Shaping a nanobody against a DUF3368 domain-containing protein

The target is a DUF3368 domain-containing protein from Acidobacteriota, and the sequence used here may be one domain of it. The site spans its N-terminus, neighbouring loops and the end of a helix, where hydrophobic side chains lie among charged ones. All structures and binding outcomes described here are computed predictions rather than measurements.

Target sequence: MKEAVVADSTCLIALERLGHLDILPALFEPIYAPREVAREFGLPLPWLHVVDLADPERVLFLSASVDAGEAEAIVLARELGLKIILDDLRARRLARRFELDVIGTLGILVRAKKQGILAHLGPLLAELEASGFHMTRELKEEALRQASE

Starting nanobody (VHH): EVQLVESGGGLVQAGDSLRLSCTASGRTSDINRVAWFRQAPGKEREFVSVIFWRVRVTDYADSVRGRFSISADSAKNTVYLQMNSLKPEDTAVYYCAVRTRPRSGNIYKPEDYDHWGQGTQVTVSS

Predicted complex (target, then binder):
């Protein structure tokens, strides 16, 4: 059963580099993004629904704490009442202060492995680290443990 | 508590248009999203369209995309479904449903919605 979600550019970029963008529509439907996230990613996706904020002025208040794409994604997720994909620790902390449900790229990969969409998580985590995606040792080990690897 | 009343159903010919209304009363400030579902005889309820109340973001089932349009009038607490180019396969009881508390879920499934109207019949003859 696929749940609705608001995407951030970090996850889109990470999965595109891995050649596994298709994980997102396999796990979530619909997938929304604000215009700044779509601009940061830079490629059209037929399943990504780019939407305008009802209250764009709220982005300004968040921009001191997080980057523009993250601020727009948080505002949109609040407006829609939906889960948000975020990886940056400051952005995740801010989203949780607004009582949003948060999932990160590693959580998405673990879910994909558990659902049989991915055969193996370990090689992908290694590729992700090599590409500069930031993850702690503890987080990586926990992801592998949850994936039974 | 939210109550929903649908109206606007009826018997029409293929190619005709109808406009359904769903009027909400009670604790309408809690509404997050409103959807239309439909149920043909012997079938499960299926998603037709949704509107997020505050941001006016909309979505549609593929079978109705381009023919149906959902809109809202917040001042009247009413959601409309404009149904154009109707086909016999659109024949069903149409239900409006709301999700009152923001919560992630599968917005295309009836289980995502916590309040329902009683339905209005739409019959499209060829």
């Amino acid at each position: 059963m696929k749940e609705a979600v608001v995407a951030d550019s970090t996850c889109l970029i990470a999965l595109e580099r891995l050649g596994h963008l298709d994980i997102l529509p396999a796990l979530f439907e619909p997938i929304y993004a604000p215009r700044e996230v779509a601009r940061e990613f830079g490629l059209p996706l037929p399943w990504l629904h780019v939407v305008d904020l009802a209250d764009p002025e709220r982005v300004l208040f968040l921009s001191a704490s997080v980057d523009a794409g993250e601020a727009e994604a948080i505002v949109l997720a609040r407006e829609l009442g939906l889960k948000i994909i975020l990886d940056d620790l400051r952005a995740r902390r801010l989203a949780r202060r607004f009582e949003l449900d948060v999932i990160g790229t590693l959580g998405i990969l673990v879910r994909a492995k558990k659902q049989g969409i991915l055969a193996h998580l370990g090689p992908l985590l290694a590729e992700l680290e090599a590409s500069g995606f930031h993850m702690t040792r503890e987080l990586k080990e926990e992801a592998l443990r949850q994936a039974s690897e | 508590e939210v109550q929903l009343v649908e109206s606007g159903g009826g018997l029409v010919q293929a190619g005709d248009s109808l406009r359904l209304s769903c009027t909400a009363s009670g604790r309408t400030s809690d509404i997050n999203r409103v959807a239309w579902f439909r149920q043909a005889p012997g079938k499960e309820r299926e998603f037709v369209s949704v509107i997020f109340w505050r941001v006016r973001v909309t979505d549609y089932a593929d079978s109705v995309r381009g023919r149906f349009s959902i809109s809202a009038d917040s001042a009247k607490n009413t959601v409309y479904l404009q149904m154009n180019s109707l086909k016999p396969e659109d024949t069903a009881v149409y239900y409006c449903a709301v999700r009152t508390r923001p919560r992630s879920g599968n917005i295309y499934k009836p289980e995502d919605y916590d309040h329902w109207g009683q339905g209005t019949q739409v019959t499209v003859s060829s």

Residues are numbered sequentially along each chain, not by an antibody scheme. At the outset, the binder's CDR1 reaches the backbone of target L80, CDR2 covers a patch around target Y32 and L80, and CDR3 runs from target G81 past A4 to P30. Every swap is in the binder, and each design is made from and compared with the parent sequence, the best one so far.

The first design combines V55R in CDR2 with S104I in CDR3, and it underperforms the parent sequence in silico by a wide margin. V55 had rested against target A54, E79 and L80, while S104 hydrogen-bonded to the backbone of target A4 and touched L82 and K83. The variant has no reliable binding mode, and either the long charged arginine or the loss of the serine hydroxyl could be responsible.

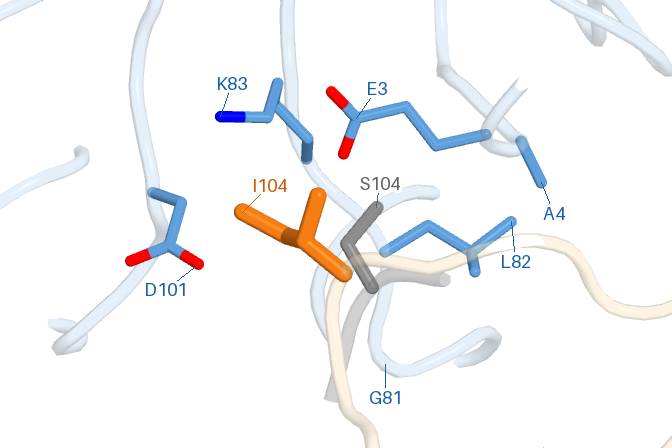
S104I, laid onto the parent's pose near target A4, L82 and K83, with the old side chain gray, the new one orange and target residues blue. The close-ups each come from a single predicted structure, whose polar contacts are dashed; only those that persist from model to model count as bonds in the text.

With G105V in CDR3, the design underperforms in silico. The glycine had formed a main-chain hydrogen bond with target A4, and the variant cannot be placed with confidence. Valine branches right beside the backbone, which may hinder that pairing.

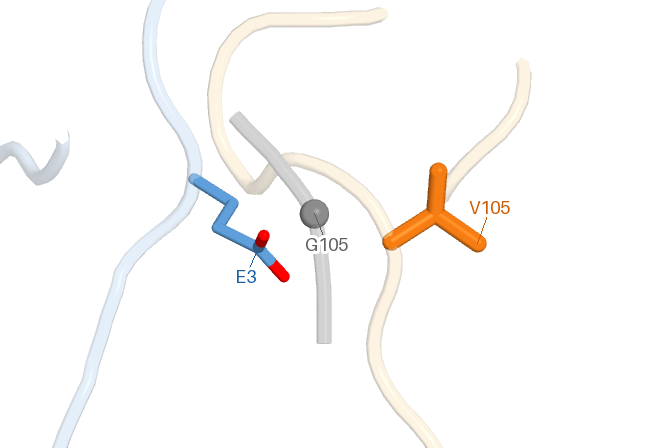
G105V beside target E3.

Y108V, further along CDR3, also underperforms in silico. The tyrosine had lain against target E29 and P30. No dependable pose emerges with valine, which is probably too short to cover the same surface.

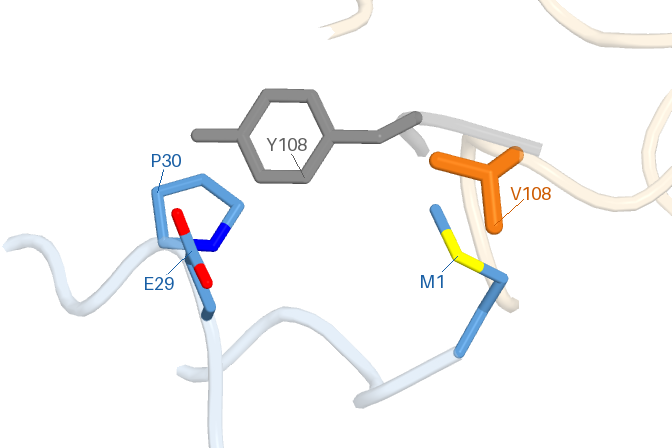
Y108V with target M1, E29 and P30.

The swap V57T in CDR2 outperforms the parent sequence in silico and is carried forward. Valine touched target Y32, V51 and L80, whereas threonine keeps only Y32 and V51. The two side chains are nearly the same shape, so a hydroxyl may suit this edge of the patch better than a methyl, although no new hydrogen bond appears to explain the gain.

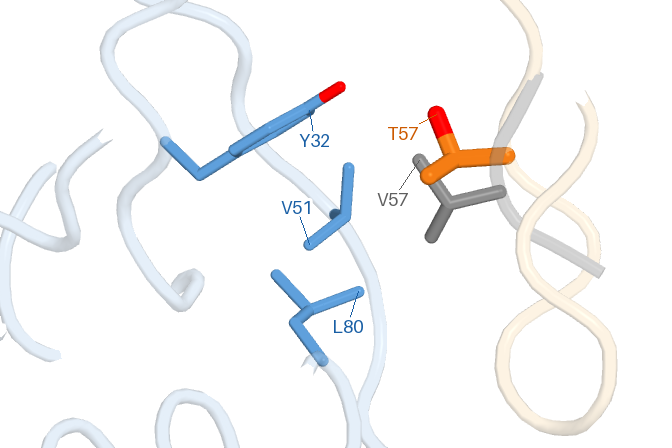
V57T with target Y32, V51 and L80.

Pairing R33Y in CDR1 with D59N in CDR2 gives a design that heavily underperforms in silico. In the parent sequence, R33 hydrogen-bonds to the backbone of target L80, and D59 only grazes target P30. The swaps remove a positive and a negative charge together and leave the pose uncertain, so their effects cannot be separated.

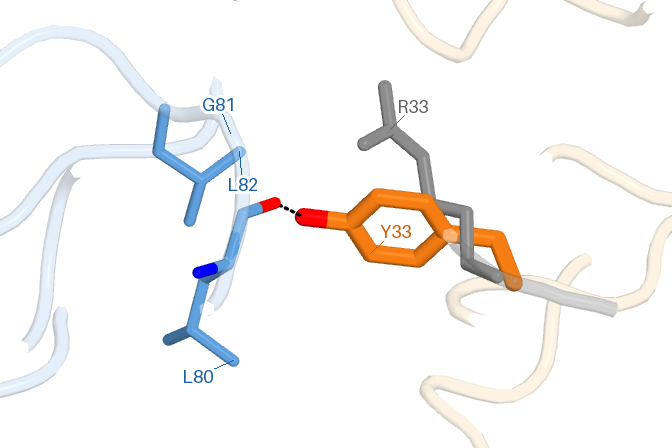
R33Y with target L80, G81 and L82.

S104T performs about level with the parent sequence in silico and is not kept. The serine at this stage touches target L82 and K83 and hydrogen-bonds to the K83 backbone. Threonine retains the bond and the K83 contact while exchanging L82 for E3, apparently an even trade.

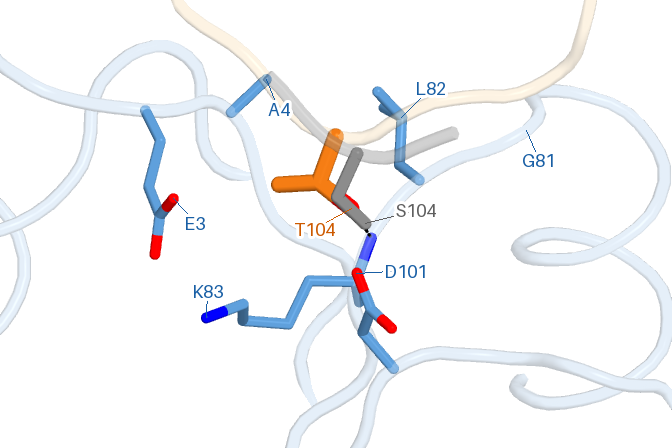
S104T with target E3, L82 and K83.

The next design carries I107G and K109R in CDR3 and underperforms markedly in silico. I107 had sat against target P30 and K109 against target M1, and no credible complex is predicted after the swaps. Glycine removes a hydrophobic contact and loosens the loop, making it the likelier cause, but neither swap is tested alone.

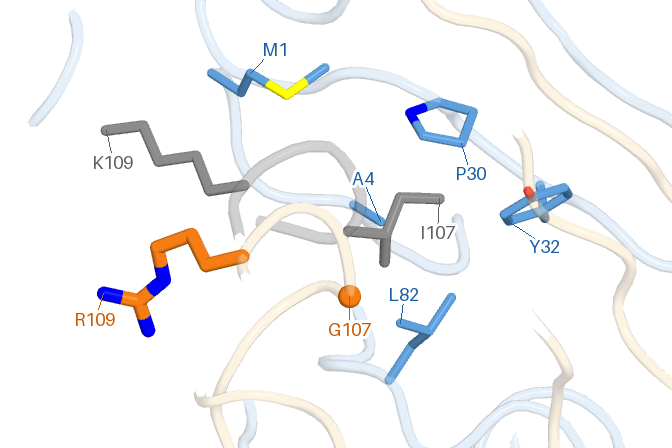
I107G and K109R with target M1, P30 and Y32.

On its own, F52I in CDR2 underperforms in silico by a large margin. The phenylalanine ring had nestled among target Y32, L80 and L82, and with isoleucine the binder finds no settled position. Since both residues are hydrophobic, the patch seems to need the reach and flat face of the ring.

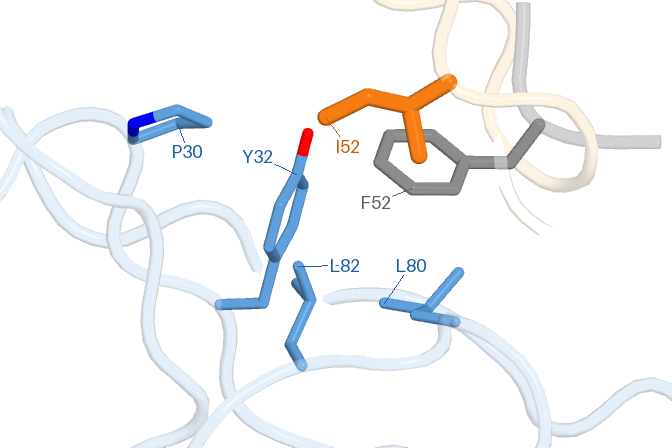
F52I with target Y32, L80 and L82.

Together, R54K in CDR2 and G105Y in CDR3 strongly outperform in silico, and both enter the parent sequence. Lysine, like the arginine before it, only brushes target A54 and E79. Y105 preserves the main-chain bond with target A4, lies against E3, L82, K83 and D101, and hydrogen-bonds to D101. Binder R103 gains a salt bridge with target D101 and a bond to the E99 backbone. Meanwhile binder R33 loses its bond to target L80, and binder S104 gives up target L82 and its bond to K83.

The contacts point to the tyrosine, though the swaps are not isolated. Unlike valine, it branches further from the backbone, which may let it keep the pairing while its ring covers nonpolar atoms and its hydroxyl meets a carboxylate.

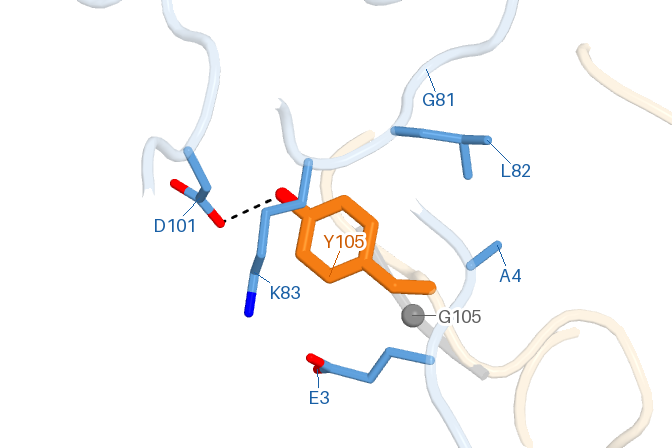
G105Y with target E3, A4, L82, K83 and D101.

Y108R roughly matches the parent sequence in silico and is set aside. Where tyrosine touched target E29 and P30, arginine stays against E29 and forms a salt bridge with it, while binder D59 picks up P30. The charge pairing seems to compensate for the lost ring.

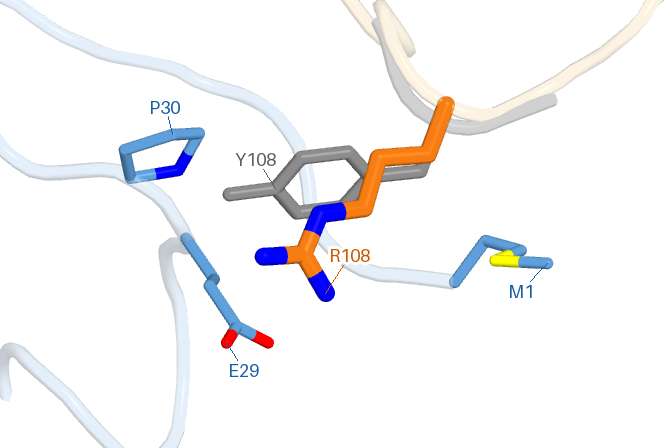
Y108R with target E29 and P30.

Reverting to valine with T57V underperforms sharply in silico. Both residues touch target Y32 and V51, so the local contacts do not account for the drop. The differences appear in CDR3: Y105 loses target L82 and its main-chain bond with A4, and R103 loses its bond to target E99, though it gains contact with D101 and N106 bonds to the target K2 backbone. Threonine is thus preferred in both backgrounds, perhaps through how it seats the whole binder.

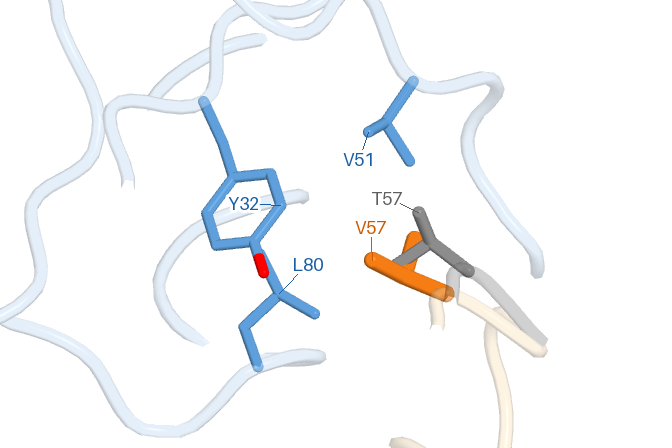
T57V with target Y32, V51 and L80.

A design bearing Y108H greatly underperforms in silico. Histidine leaves target E29 and P30 for M1. Binder Y105 loses its hydrogen bond to target D101, binder K109 loses target M1, and binder N32 shifts its bond from target L80 to E79. New contacts from binder F47 to target M1 and binder D59 to target P30 evidently do not compensate. Position 108 appears to need a side chain that reaches E29, as tyrosine and arginine do.

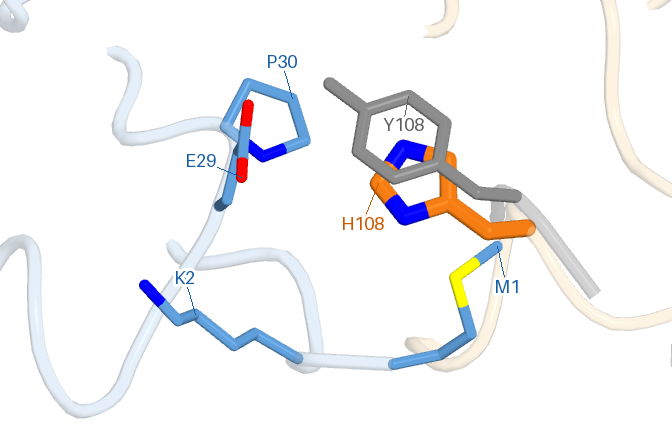
Y108H with target M1, E29 and P30.

V55F and T57F, both in CDR2, together underperform severely in silico. V55 had fitted against target V51, E79 and L80, and T57 against Y32 and V51. No trustworthy pose results, plausibly because the rings crowd a surface already filled by compact side chains, though either swap might suffice.

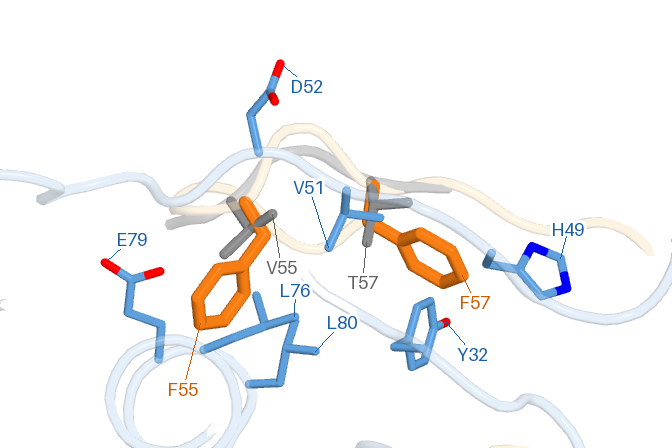
V55F and T57F, laid onto the parent's pose near target Y32, V51, E79 and L80.

When T57R is combined with Y105A, the design again underperforms by far in silico. Arginine puts a long charged chain where threonine met target Y32 and V51, and alanine removes the ring and hydroxyl that engaged target E3, L82, K83 and D101. The binding mode is unresolved, and both swaps are plausible causes.

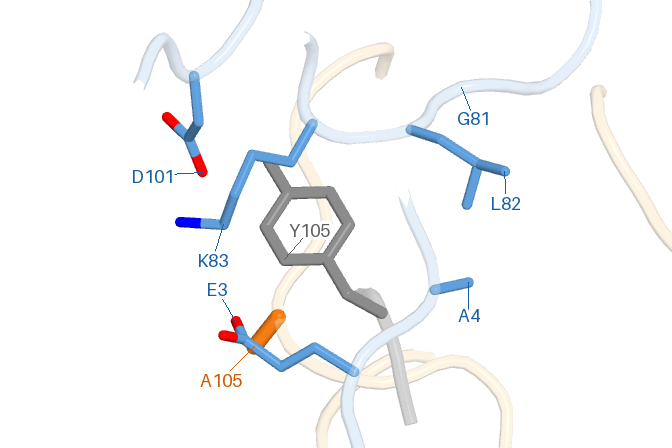
Y105A with target E3, L82, K83 and D101.

R99H, at the base of CDR3, outperforms in silico and joins the parent sequence. The arginine had no persistent target contact, and histidine only skims target G81. Binder R33 regains its bond to the target L80 backbone and F52 regains target L82, while N32 and R103 lose their bonds to target L80 and E99, respectively. The benefit is probably indirect, with the smaller residue letting the loops settle differently.

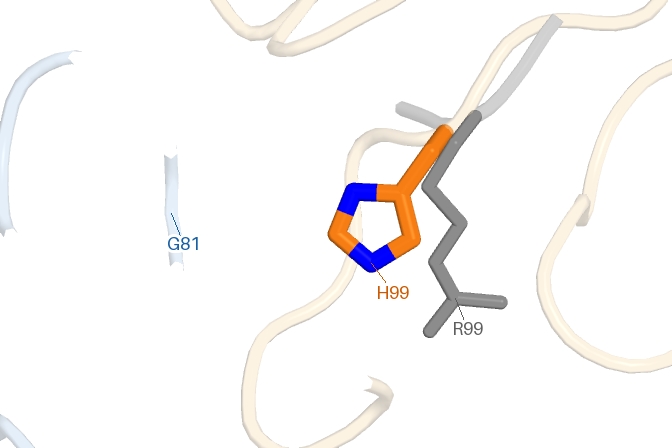
R99H beside target G81.

The CDR3 swaps S104G and K109S jointly outperform in silico, and both are retained. S104 by now only grazes target G81, and glycine makes no lasting contact. Serine at 109 keeps just a trace of the lysine's contact with target M1, which binder N106 now lies against, and binder R33 again loses its bond to target L80. These contacts explain little, but trimming the side chains may help the loop adapt.

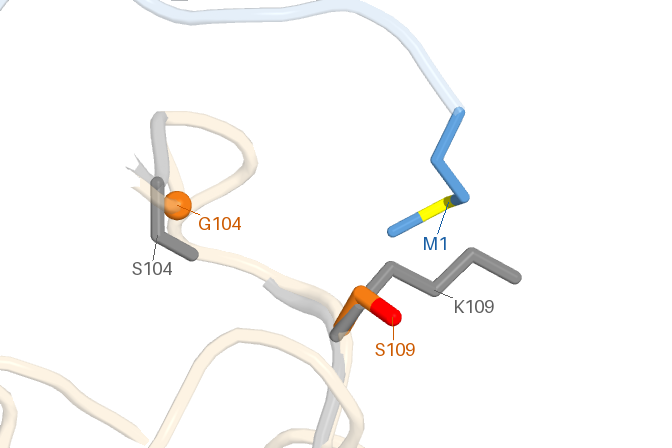
K109S and S104G, with target M1.

Y105G with Y108H underperforms substantially in silico. Glycine keeps the main-chain bond with target A4 but gives up the tyrosine's contacts with E3, G81, L82, K83 and D101. Histidine holds target M1 while losing E29 and P30, and binder N106 loses M1. Binder R33 gains bonds to target L80 and G81, and binder P102 meets target E99, without rescuing the design. Since Y108H was already costly alone, the share due to Y105G is unclear.

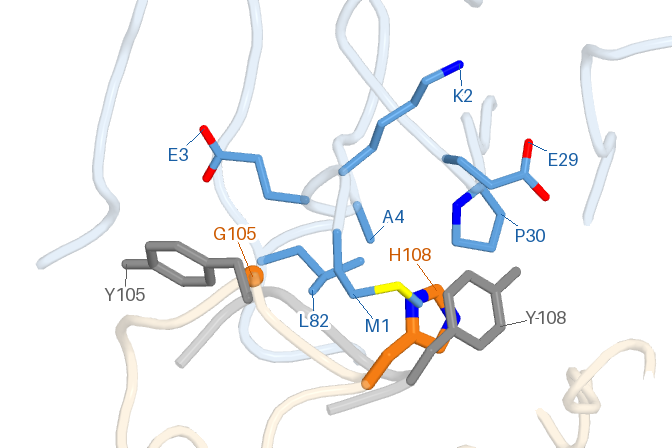
Y105G and Y108H with target M1, E3, A4, E29, P30 and L82.

The best design overall carries R54K, V57T, R99H, S104G, G105Y and K109S. It far outperforms the starting nanobody in silico, and its interface is predicted with confidence.

Final sequence: EVQLVESGGGLVQAGDSLRLSCTASGRTSDINRVAWFRQAPGKEREFVSVIFWKVRTTDYADSVRGRFSISADSAKNTVYLQMNSLKPEDTAVYYCAVHTRPRGYNIYSPEDYDHWGQGTQVTVSS

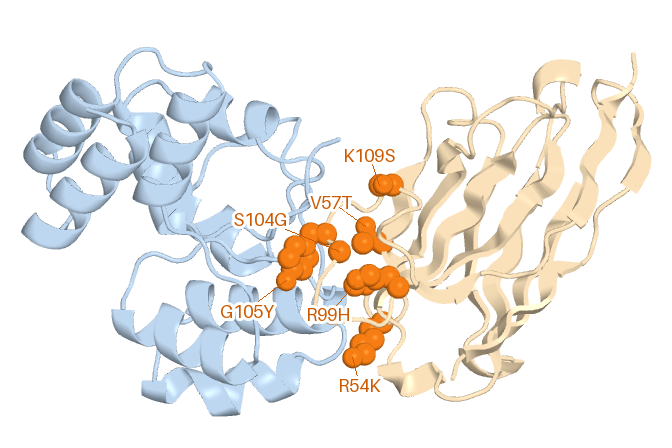
The final complex, with the target pale blue, the binder pale orange and side chains that differ from the start as orange spheres.

The predictions favor a binder whose CDR2 covers the patch formed by target Y32, V51, L80 and L82, using an aromatic F52 flanked by compact V55 and T57. In CDR3 they favor Y105, which pairs its backbone with target A4 and directs its hydroxyl to target D101, where binder R103 adds a salt bridge. Binder N106 holds target M1, hydrophobic I107 covers target P30, and position 108 needs to reach target E29, with either tyrosine or arginine. Small residues at 104 and 109 and histidine at 99 accompany this arrangement while making little contact themselves.

The swaps to avoid, on these predictions, are isoleucine at 52, valine at 57 or 105, and valine or histidine at 108. Bulky residues at 55 and 57, and removal of the Y105 or I107 side chains, also look unfavorable, although that evidence comes only from combined swaps.